# Editing a minibinder against a Planctomycetota Hpt domain

Target, an Hpt domain-containing protein from Planctomycetota: MEKENFNINEALSRLDGDAGLLRELAGLFLENYPAQLEGIQSAVAQNDSKALENAAHNIKGSAGVICAKPVFEVAQRLEIMGKENNLTSVKEIYATLEKELGRLRSKLEAIIVENPL

Starting binder, 91 residues: SGEDSRVIERARRLLEAVRRSSLSSPRRLFNFAVQILGLIDDMKSMGEEARREVASILRQIFDVLERRIESKNGKKLIKMVKEDFEAVLAQ

Here is the predicted structure of the unmutated complex.
């Protein structure tokens, strides 16, 4: 239960119950995030704290748009690590982000499929 | 500080981008919302003077968006983002 903090009812509440808007934003997030994640992966692989800060900032914002708190929080941790130039355990935090994005993707795909086009 | 100055510069570039962009694309509005939410979050840890400067720029961004967005979904997205902005201002 705690590991699935993305709750469709919470996201809908932020959007005044507008399921159509939620589906649109879900689709746009799914379009956007793979490139954002590649940016983070590259920054981690290169130990580039400035690139990490910038890339994490972007996916943090995307998560904010769709109210995806678990992804937002992990992206914020990566952003702070980049800002402080302290990459201790950064690979573990990246792995956590990847896992949370996978969980989010599954839920967003279900939202889109339940109310197609 | 230097970090505050970079955030202000990002905010200014965003305002210019919003001013010159067509606002009919859902993808573009999503990307603007992403950048706006990032700036709102940055305000929470800025010096007071720099925070006021970013807030002033964000007000101009919302003014442009609210005047020019015609789509129902775009208006709702921006309303949600503006509510987050207002919450940070009220703290």
């Amino acid at each position: 239960m705690e590991k699935e903090n993305f709750n469709i009812n919470e996201a809908l509440s932020r959007l005044d119950g507008d399921a159509g808007l939620l589906r649109e934003l879900a689709g746009l997030f799914l379009e956007n995030y793979p490139a954002q994640l590649e940016g983070i992966q590259s920054a981690v692989a290169q130990n580039d704290s400035k690139a990490l800060e910038n890339a994490a900032h972007n996916i943090k914002g995307s998560a904010g748009v769709i109210c995806a708190k678990p992804v937002f929080e992990v992206a914020q941790r990566l952003e702070i690590m980049g800002k402080e130039n302290n990459l201790t355990s950064v690979k573990e935090i990246y792995a956590t982000l990847e896992k949370e994005l996978g969980r989010l993707r599954s839920k967003l795909e279900a939202i889109i499929v339940e109310n197609p086009l | 500080s230097g970090e505050d100055s970079r955030v202000i510069e990002r905010a200014r570039r965003l305002l210019e981008a919003v001013r010159r962009s067509s606002l009919s694309s859902p993808r573009r509005l999503f990307n603007f919302a992403v950048q706006i939410l990032g700036l709102i979050d940055d305000m929470k840890s800025m010096g007071e003077e720099a925070r006021r400067e970013v807030a002033s720029i964000l007000r101009q961004i919302f003014d442009v968006l609210e005047r020019r967005i015609e789509s129902k979904n775009g208006k709702k997205l921006i309303k949600m983002v503006k509510e987050d902005f207002e919450a940070v201002l009220a703290q």

The site was largely helical. Target L15, L21, L25, L28, F29 and V65 formed a nonpolar surface, adjoined by G61, S62 and G64 and bordered by polar and charged residues. The binder approached mainly through helices 2 and 4. Every structure and binding outcome here was computed, and none was measured. Each round edited the best design so far, the incumbent, and was compared with it.

## A binder loop and the face of helix 2

Round 1 made S21→A at a binder loop position with no steady target contact. The edit was predicted to be neutral, and the starting design remained the incumbent. Alanine also stayed clear of the target, although elsewhere binder K76 stopped packing on target D18.

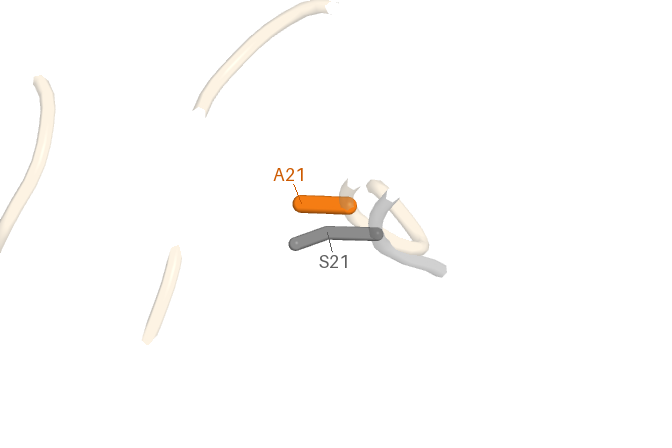
Binder S21→A, with no target residue near enough to draw; close-ups show old side chains in gray, new ones in orange and target residues in blue. Dashes in these pictures mark polar contacts in a single prediction; the text counts only contacts that most of the models share.

Round 2 combined F30→Q/V34→I/N73→S. Binder F30 had packed against target L28, F29, N32 and V65, and V34 against target G61 and S62. Binder N73 had touched target L21 and hydrogen-bonded to E24. Predicted affinity decreased sharply, and the edits were dropped. Q30 reached only target L25 and L28, I34 added target V65, and S73 lost the hydrogen bond. Binder K76 also left target L21. Reduced nonpolar burial was a plausible cause, but no edit could be singled out.

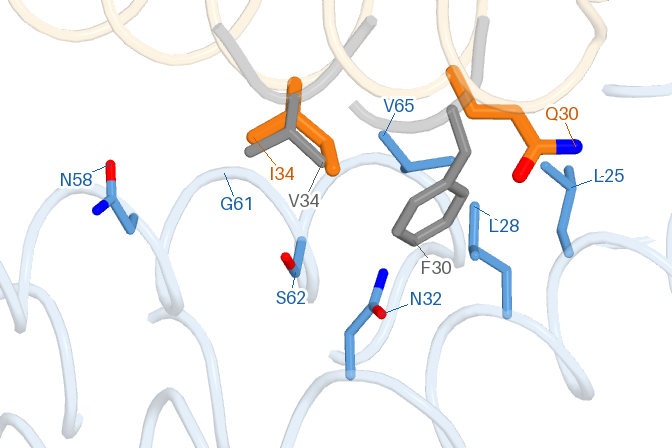
Binder F30→Q and V34→I with target L25, L28, N32, G61, S62 and V65.

## Helix 1 and the polar rim

In round 3, R6→T replaced a binder arginine that lay near the like charge of target K50. The variant scored level with the incumbent and was not kept. Threonine made no steady contact, and binder K76 again ceased packing on target D18. Any repulsion at this position was probably weak.

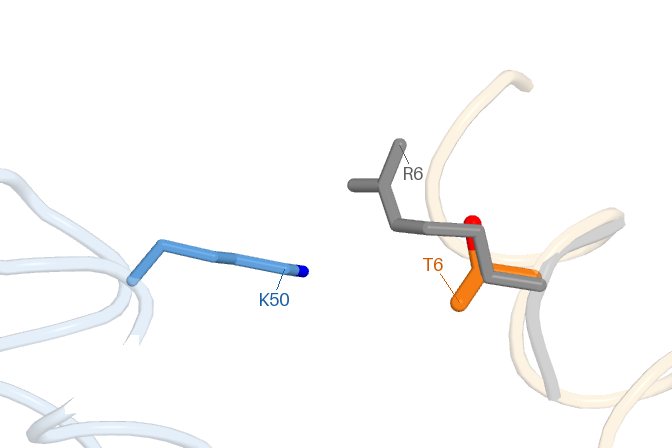
Binder R6→T with target K50.

Round 4 tested E3→Q, where the binder glutamate sat close to another acid, target E53. Predicted affinity was essentially unchanged, so the incumbent stood. Glutamine removed the like-charge pairing and packed on target K83, apparently too peripheral a contact to matter.

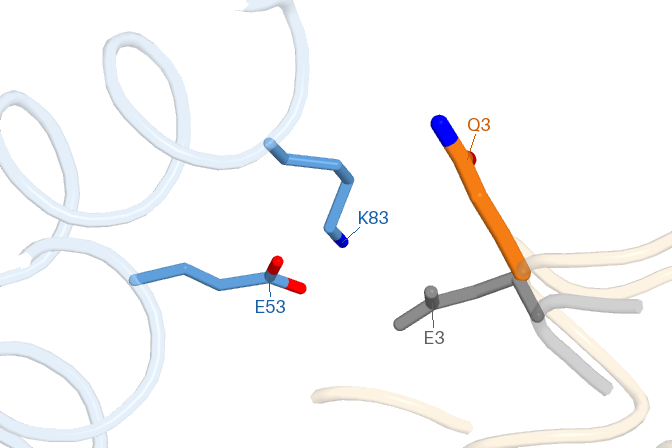
Binder E3→Q with target E53 and K83.

Binder N31 in helix 2 hydrogen-bonded to target N32, and round 5 introduced N31→K. By the model, the variant was about as likely to bind, and it was set aside. Lysine only grazed target N32, while binder R27 gained packing on target E31. The hydrogen bond seemed dispensable, perhaps because water can satisfy exposed amides equally well.

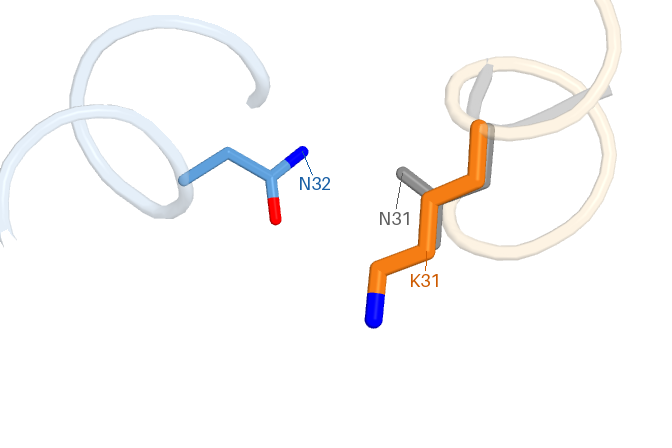
Binder N31→K with target N32.

## The nonpolar surface and surrounding charges

Round 6 made F30→L alone, replacing the binder ring that lay against target L28, F29, N32 and V65. The edit was predicted to be strongly deleterious and was discarded. Leucine retained target L28 and V65 but missed F29 and N32. Binder L37 lost target G64, and a new hydrogen bond from binder R27 to target N32 did not compensate. Because leucine is also hydrophobic, the size and flat shape of phenylalanine probably mattered.

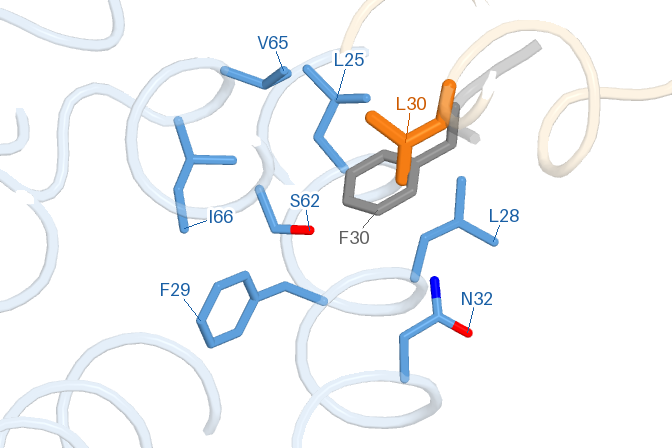
Binder F30→L with target L25, L28, F29, N32, S62, V65 and I66.

Round 7 applied R6→Q to the binder arginine near target K50. The predicted effect was neutral, and the edit was not retained. Glutamine hydrogen-bonded to target K50, and binder F30 gained contact with target S62. Even trading a like-charge pair for a hydrogen bond evidently counted for little at this edge.

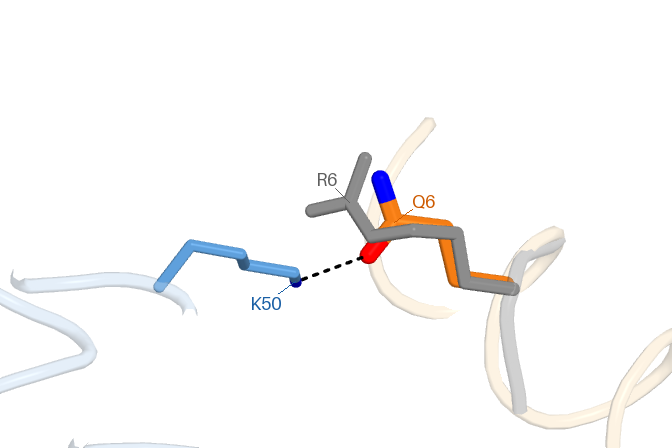
Binder R6→Q with target K50.

In round 8, L77→Y altered a helix 4 residue that packed on target L25. It scored far below the incumbent and was rejected. Tyrosine touched both target L21 and L25, but binder K76 stopped packing on target D18, and the salt bridge from binder K79 to target D16 broke. The bulkier ring may have shifted helix 4 relative to that acidic loop.

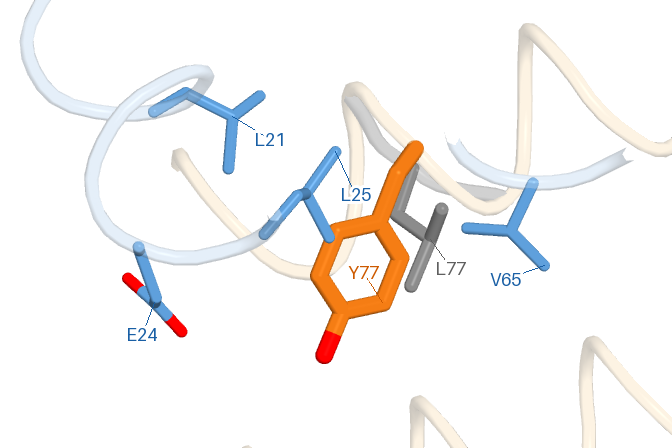
Binder L77→Y with target L21, E24, L25 and V65.

Round 9 combined R6→K/E49→A/E83→R. Binder R6 lay near target K50, whereas binder E49 and E83 had no steady target contacts. Predicted affinity increased, and this variant became the incumbent. K6 remained near target K50, A49 touched nothing on the target, and R83 brushed target R14. Binder K76 lost its packing on target D18. These contacts did not explain the gain. Removing acidic residues might have suited a site bearing several carboxylates, but the edits were not separated here.

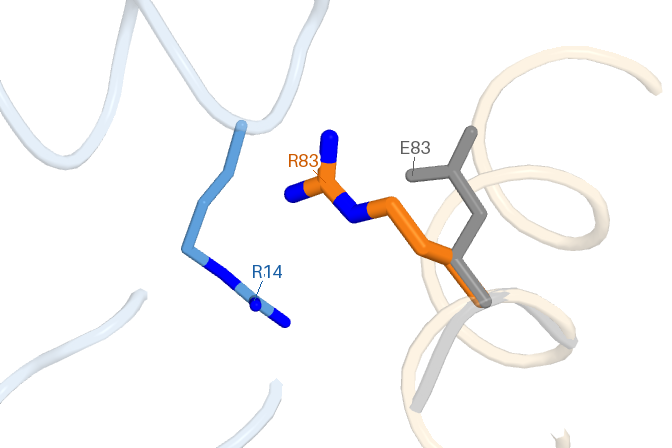
Binder E83→R with target R14.

## The tip of helix 1 and the face of helix 4

Round 10 introduced G2→P at a binder position without steady target contact. The variant ranked alongside the incumbent and was not adopted. Proline made no contact either, and its rigid backbone is often tolerated at the start of a helix.

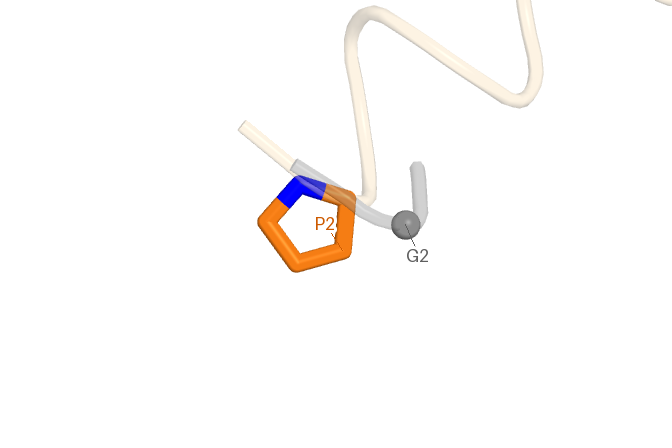
Binder G2→P, with no target residue close enough to be shown.

Binder M80 packed on target R14, L15 and V65 before round 11 made M80→R. The edit was predicted to be neutral, leaving the incumbent in place. Arginine kept target R14 and L15, lost V65 and hydrogen-bonded to the backbone of target G64, while binder F30 gained target S62. Its aliphatic stem and new hydrogen bond may have offset the like charge of target R14.

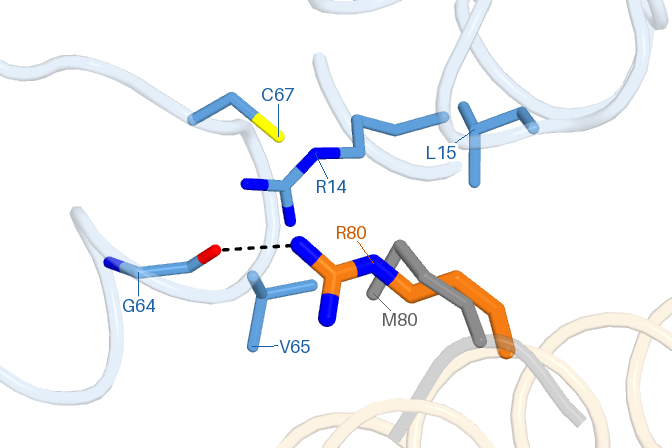
Binder M80→R with target R14, L15, G64, V65 and C67.

## Helices 2 and 4 along the target leucines

Round 12 made R27→S/F30→I/R83→I. In the incumbent, binder R27 formed a salt bridge with target E31, F30 packed on target L25, L28, F29, N32 and V65, and R83 skimmed target R14. The variant was much less likely to bind, by the model, and was abandoned. Its placement on the target was too uncertain to assign contacts. Losing the ring was a likely contributor, given round 6, although the other edits could have added to the damage.

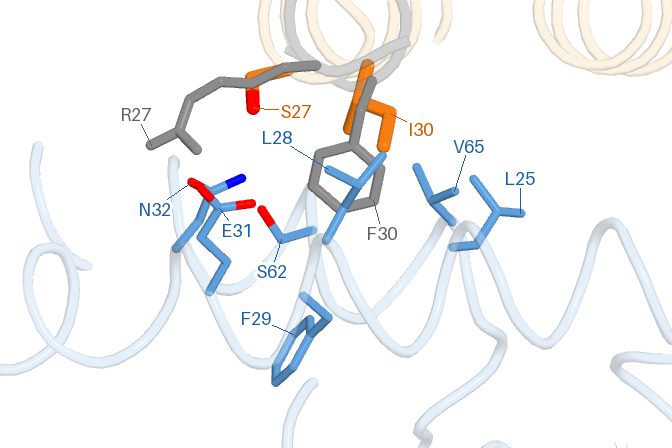
Binder F30→I and R27→S with target L25, L28, F29, E31, N32, S62 and V65.

Round 13 tested P26→E/D42→Q/L77→P. Binder P26 had lightly touched target E24 and L28, D42 had sat near the like charge of target E79, and L77 had packed on target L25. The set was predicted to destabilize the complex severely and was dropped. No reliable binding geometry emerged. Proline may have disrupted helix 4, and E26 may have been repelled by target E24, but neither effect was isolated.

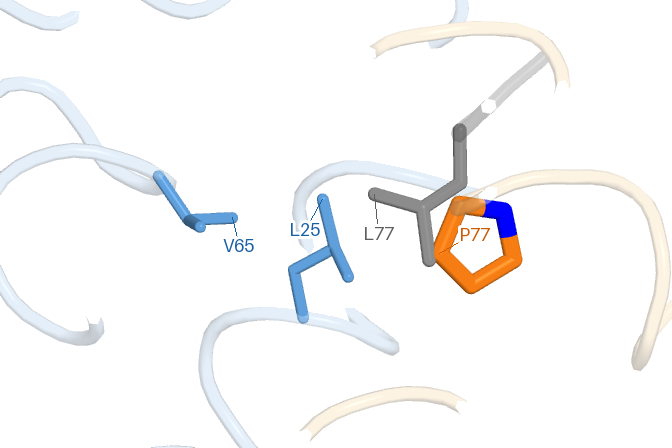
Binder L77→P with target L25 and V65.

In round 14, F30→K replaced the binder ring spanning target L25, L28, F29, N32 and V65. Predicted affinity fell steeply, and the incumbent was retained. Lysine packed only on target L28 and hydrogen-bonded to S62. Binder R27 took over from N31 in hydrogen-bonding to target N32, binder L37 lost target G64, and binder D42 moved away from target E79. A slender, charged chain probably could not cover the nonpolar surface as the ring had.

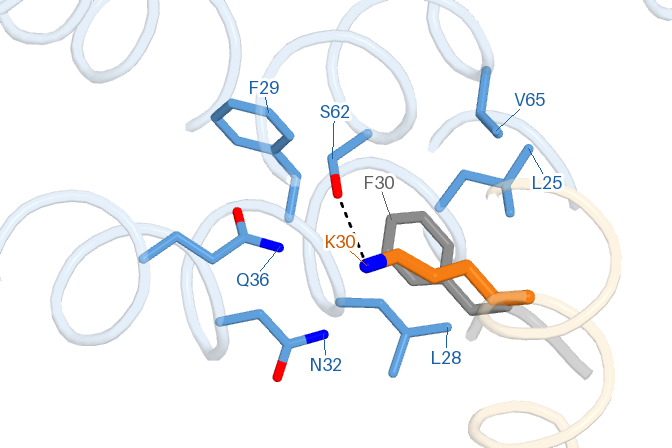
Binder F30→K with target L25, L28, F29, N32, Q36, S62 and V65.

## The flanks of the site and helix 2

Round 15 combined E3→K/R27→Y/M80→L. Binder E3 had been near target E53, R27 had paired with target E31, and M80 had packed on target R14, L15 and V65. Together the edits were predicted to be neutral, and none was kept. K3 grazed target K83, L80 lost target V65, and Y27 packed on target L28, E31 and N32, hydrogen-bonding to N32. Binder F30 gained target S62, the binder G38 backbone hydrogen-bonded to target H57, and binder L37 lost target G64. Gains and losses may have cancelled.

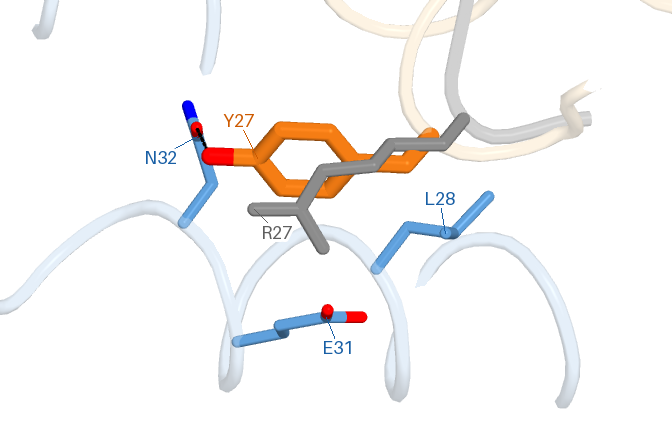
Binder R27→Y with target L28, E31 and N32.

Round 16 applied K6→R, restoring the original binder residue where lysine lay near target K50. The variant scored about the same, so K6 stayed. Arginine had no steady contact this time. The reversal suggested that the gain in round 9 came from E49→A, E83→R or both.

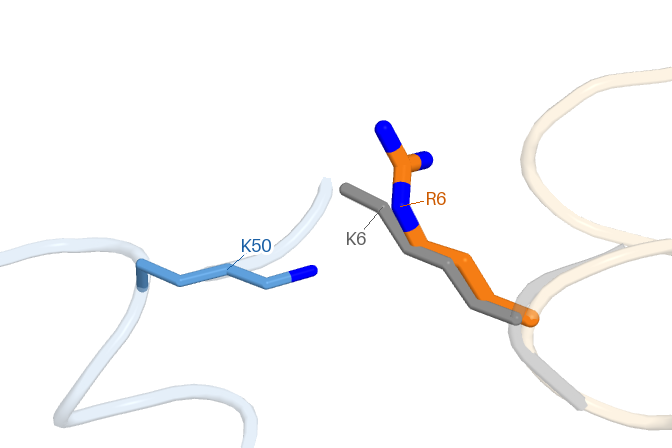
Binder K6→R with target K50.

Round 17 made R10→Q/F30→D/R83→A. Binder R10 and R83 had marginal contacts with target H57 and R14, respectively, and F30 covered target L25, L28, F29, N32 and V65. The combination was predicted to be highly deleterious and was discarded. Q10 still grazed target H57, A83 had no steady contact, and D30 touched only target L28. Binder N31 lost its hydrogen bond, while K76 regained packing on target D18. A short carboxylate on a nonpolar surface was the likeliest liability, though it was not tested alone.

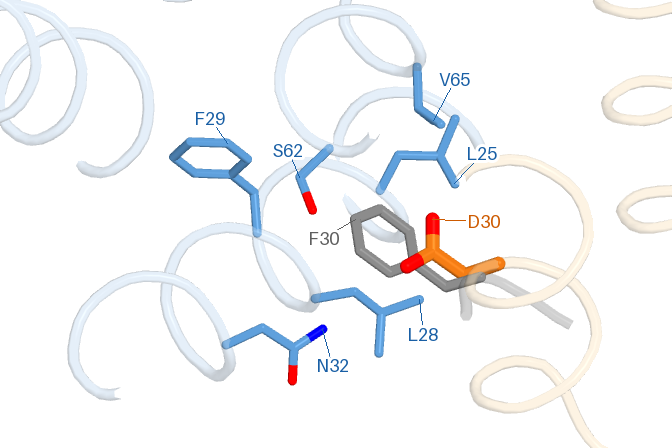
Binder F30→D with target L25, L28, F29, N32, S62 and V65.

Round 18 introduced R27→I/L77→N/K79→N. Binder R27 and K79 had formed salt bridges with target E31 and D16, respectively, and L77 had rested on target L25. The variant scored well below the incumbent and was not carried forward. I27 packed on target L28, E31 and N32, N77 only skimmed target L21, L25 and V65, and N79 lost steady contact. Binder P26 and F30 gained packing on target L28 and S62, respectively. Since round 15 had tolerated losing R27, the helix 4 edits were the more probable cause.

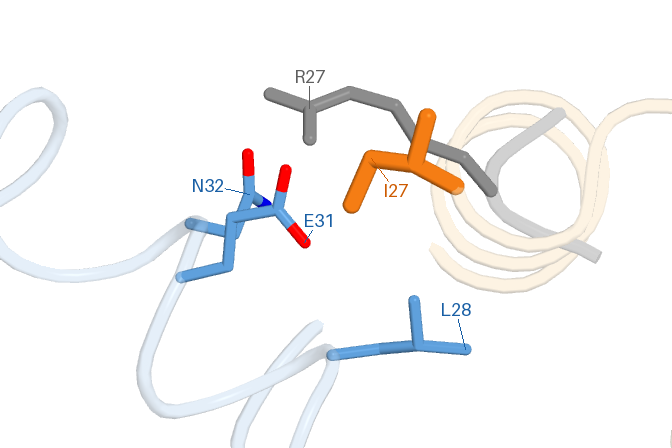
Binder R27→I with target L28, E31 and N32.

In round 19, L37→V shortened a helix 2 side chain that packed on target G64 and V65. The edit was predicted to be beneficial, and the variant became the incumbent. Valine kept the same partners. Binder R10 now packed on target H57, and binder D41 packed on target F72 and hydrogen-bonded to Q76. Because glycine presents a surface close to the backbone, a shorter side chain opposite it may have let the helices settle closer.

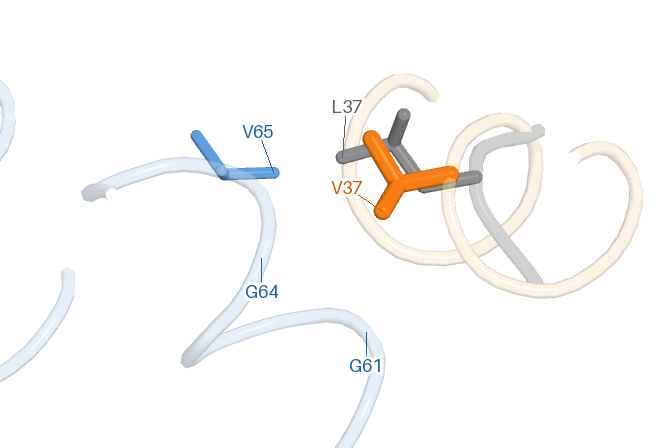
Binder L37→V with target G61, G64 and V65.

## What the target wants from a binder

The best design carried R6→K/E49→A/E83→R/L37→V. It scored far above the start, and its interface was predicted with confidence.

Its sequence was: SGEDSKVIERARRLLEAVRRSSLSSPRRLFNFAVQIVGLIDDMKSMGEAARREVASILRQIFDVLERRIESKNGKKLIKMVKRDFEAVLAQ

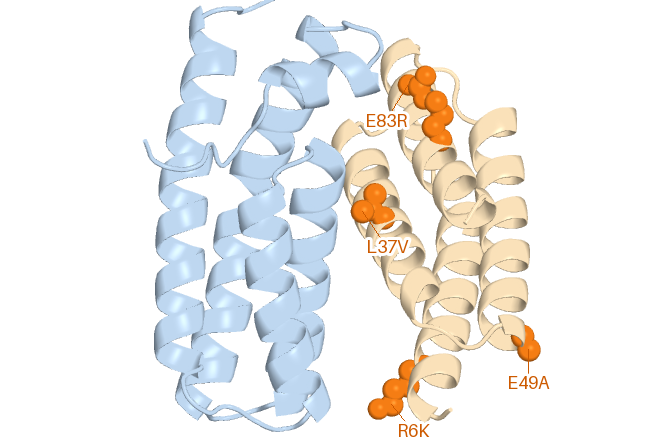
The whole final complex, with the target in pale blue, the binder in pale orange and side chains that differ from the start as orange spheres.

The predictions favored a closely fitted nonpolar centre. Binder position 30 was best served by phenylalanine, spread over target L25, L28, F29, N32 and V65. Position 77 suited leucine against target L25, and position 37 preferred compact valine to leucine over target G64 and V65. Binder V34 covered target G61 and S62, although it was never edited alone.

Complementary polar groups surrounded this centre in the best model. Binder K76 formed a salt bridge with target D18, binder K79 and R83 with target D16, binder D84 with target R14, and binder D41 and D42 with target K60. Binder R83 also hydrogen-bonded to the backbone of target R14, and binder R10 to target H57. Their individual contributions were not established. Binder positions 2, 3, 6, 21, 31 and 80 tolerated the substitutions tried, and relieving like charges at 3 or 6 brought no predicted gain.

The predictions argued against smaller or charged replacements for binder F30 and against tyrosine at position 77. Proline and asparagine at 77 also appeared unfavorable, though only in combination with other edits.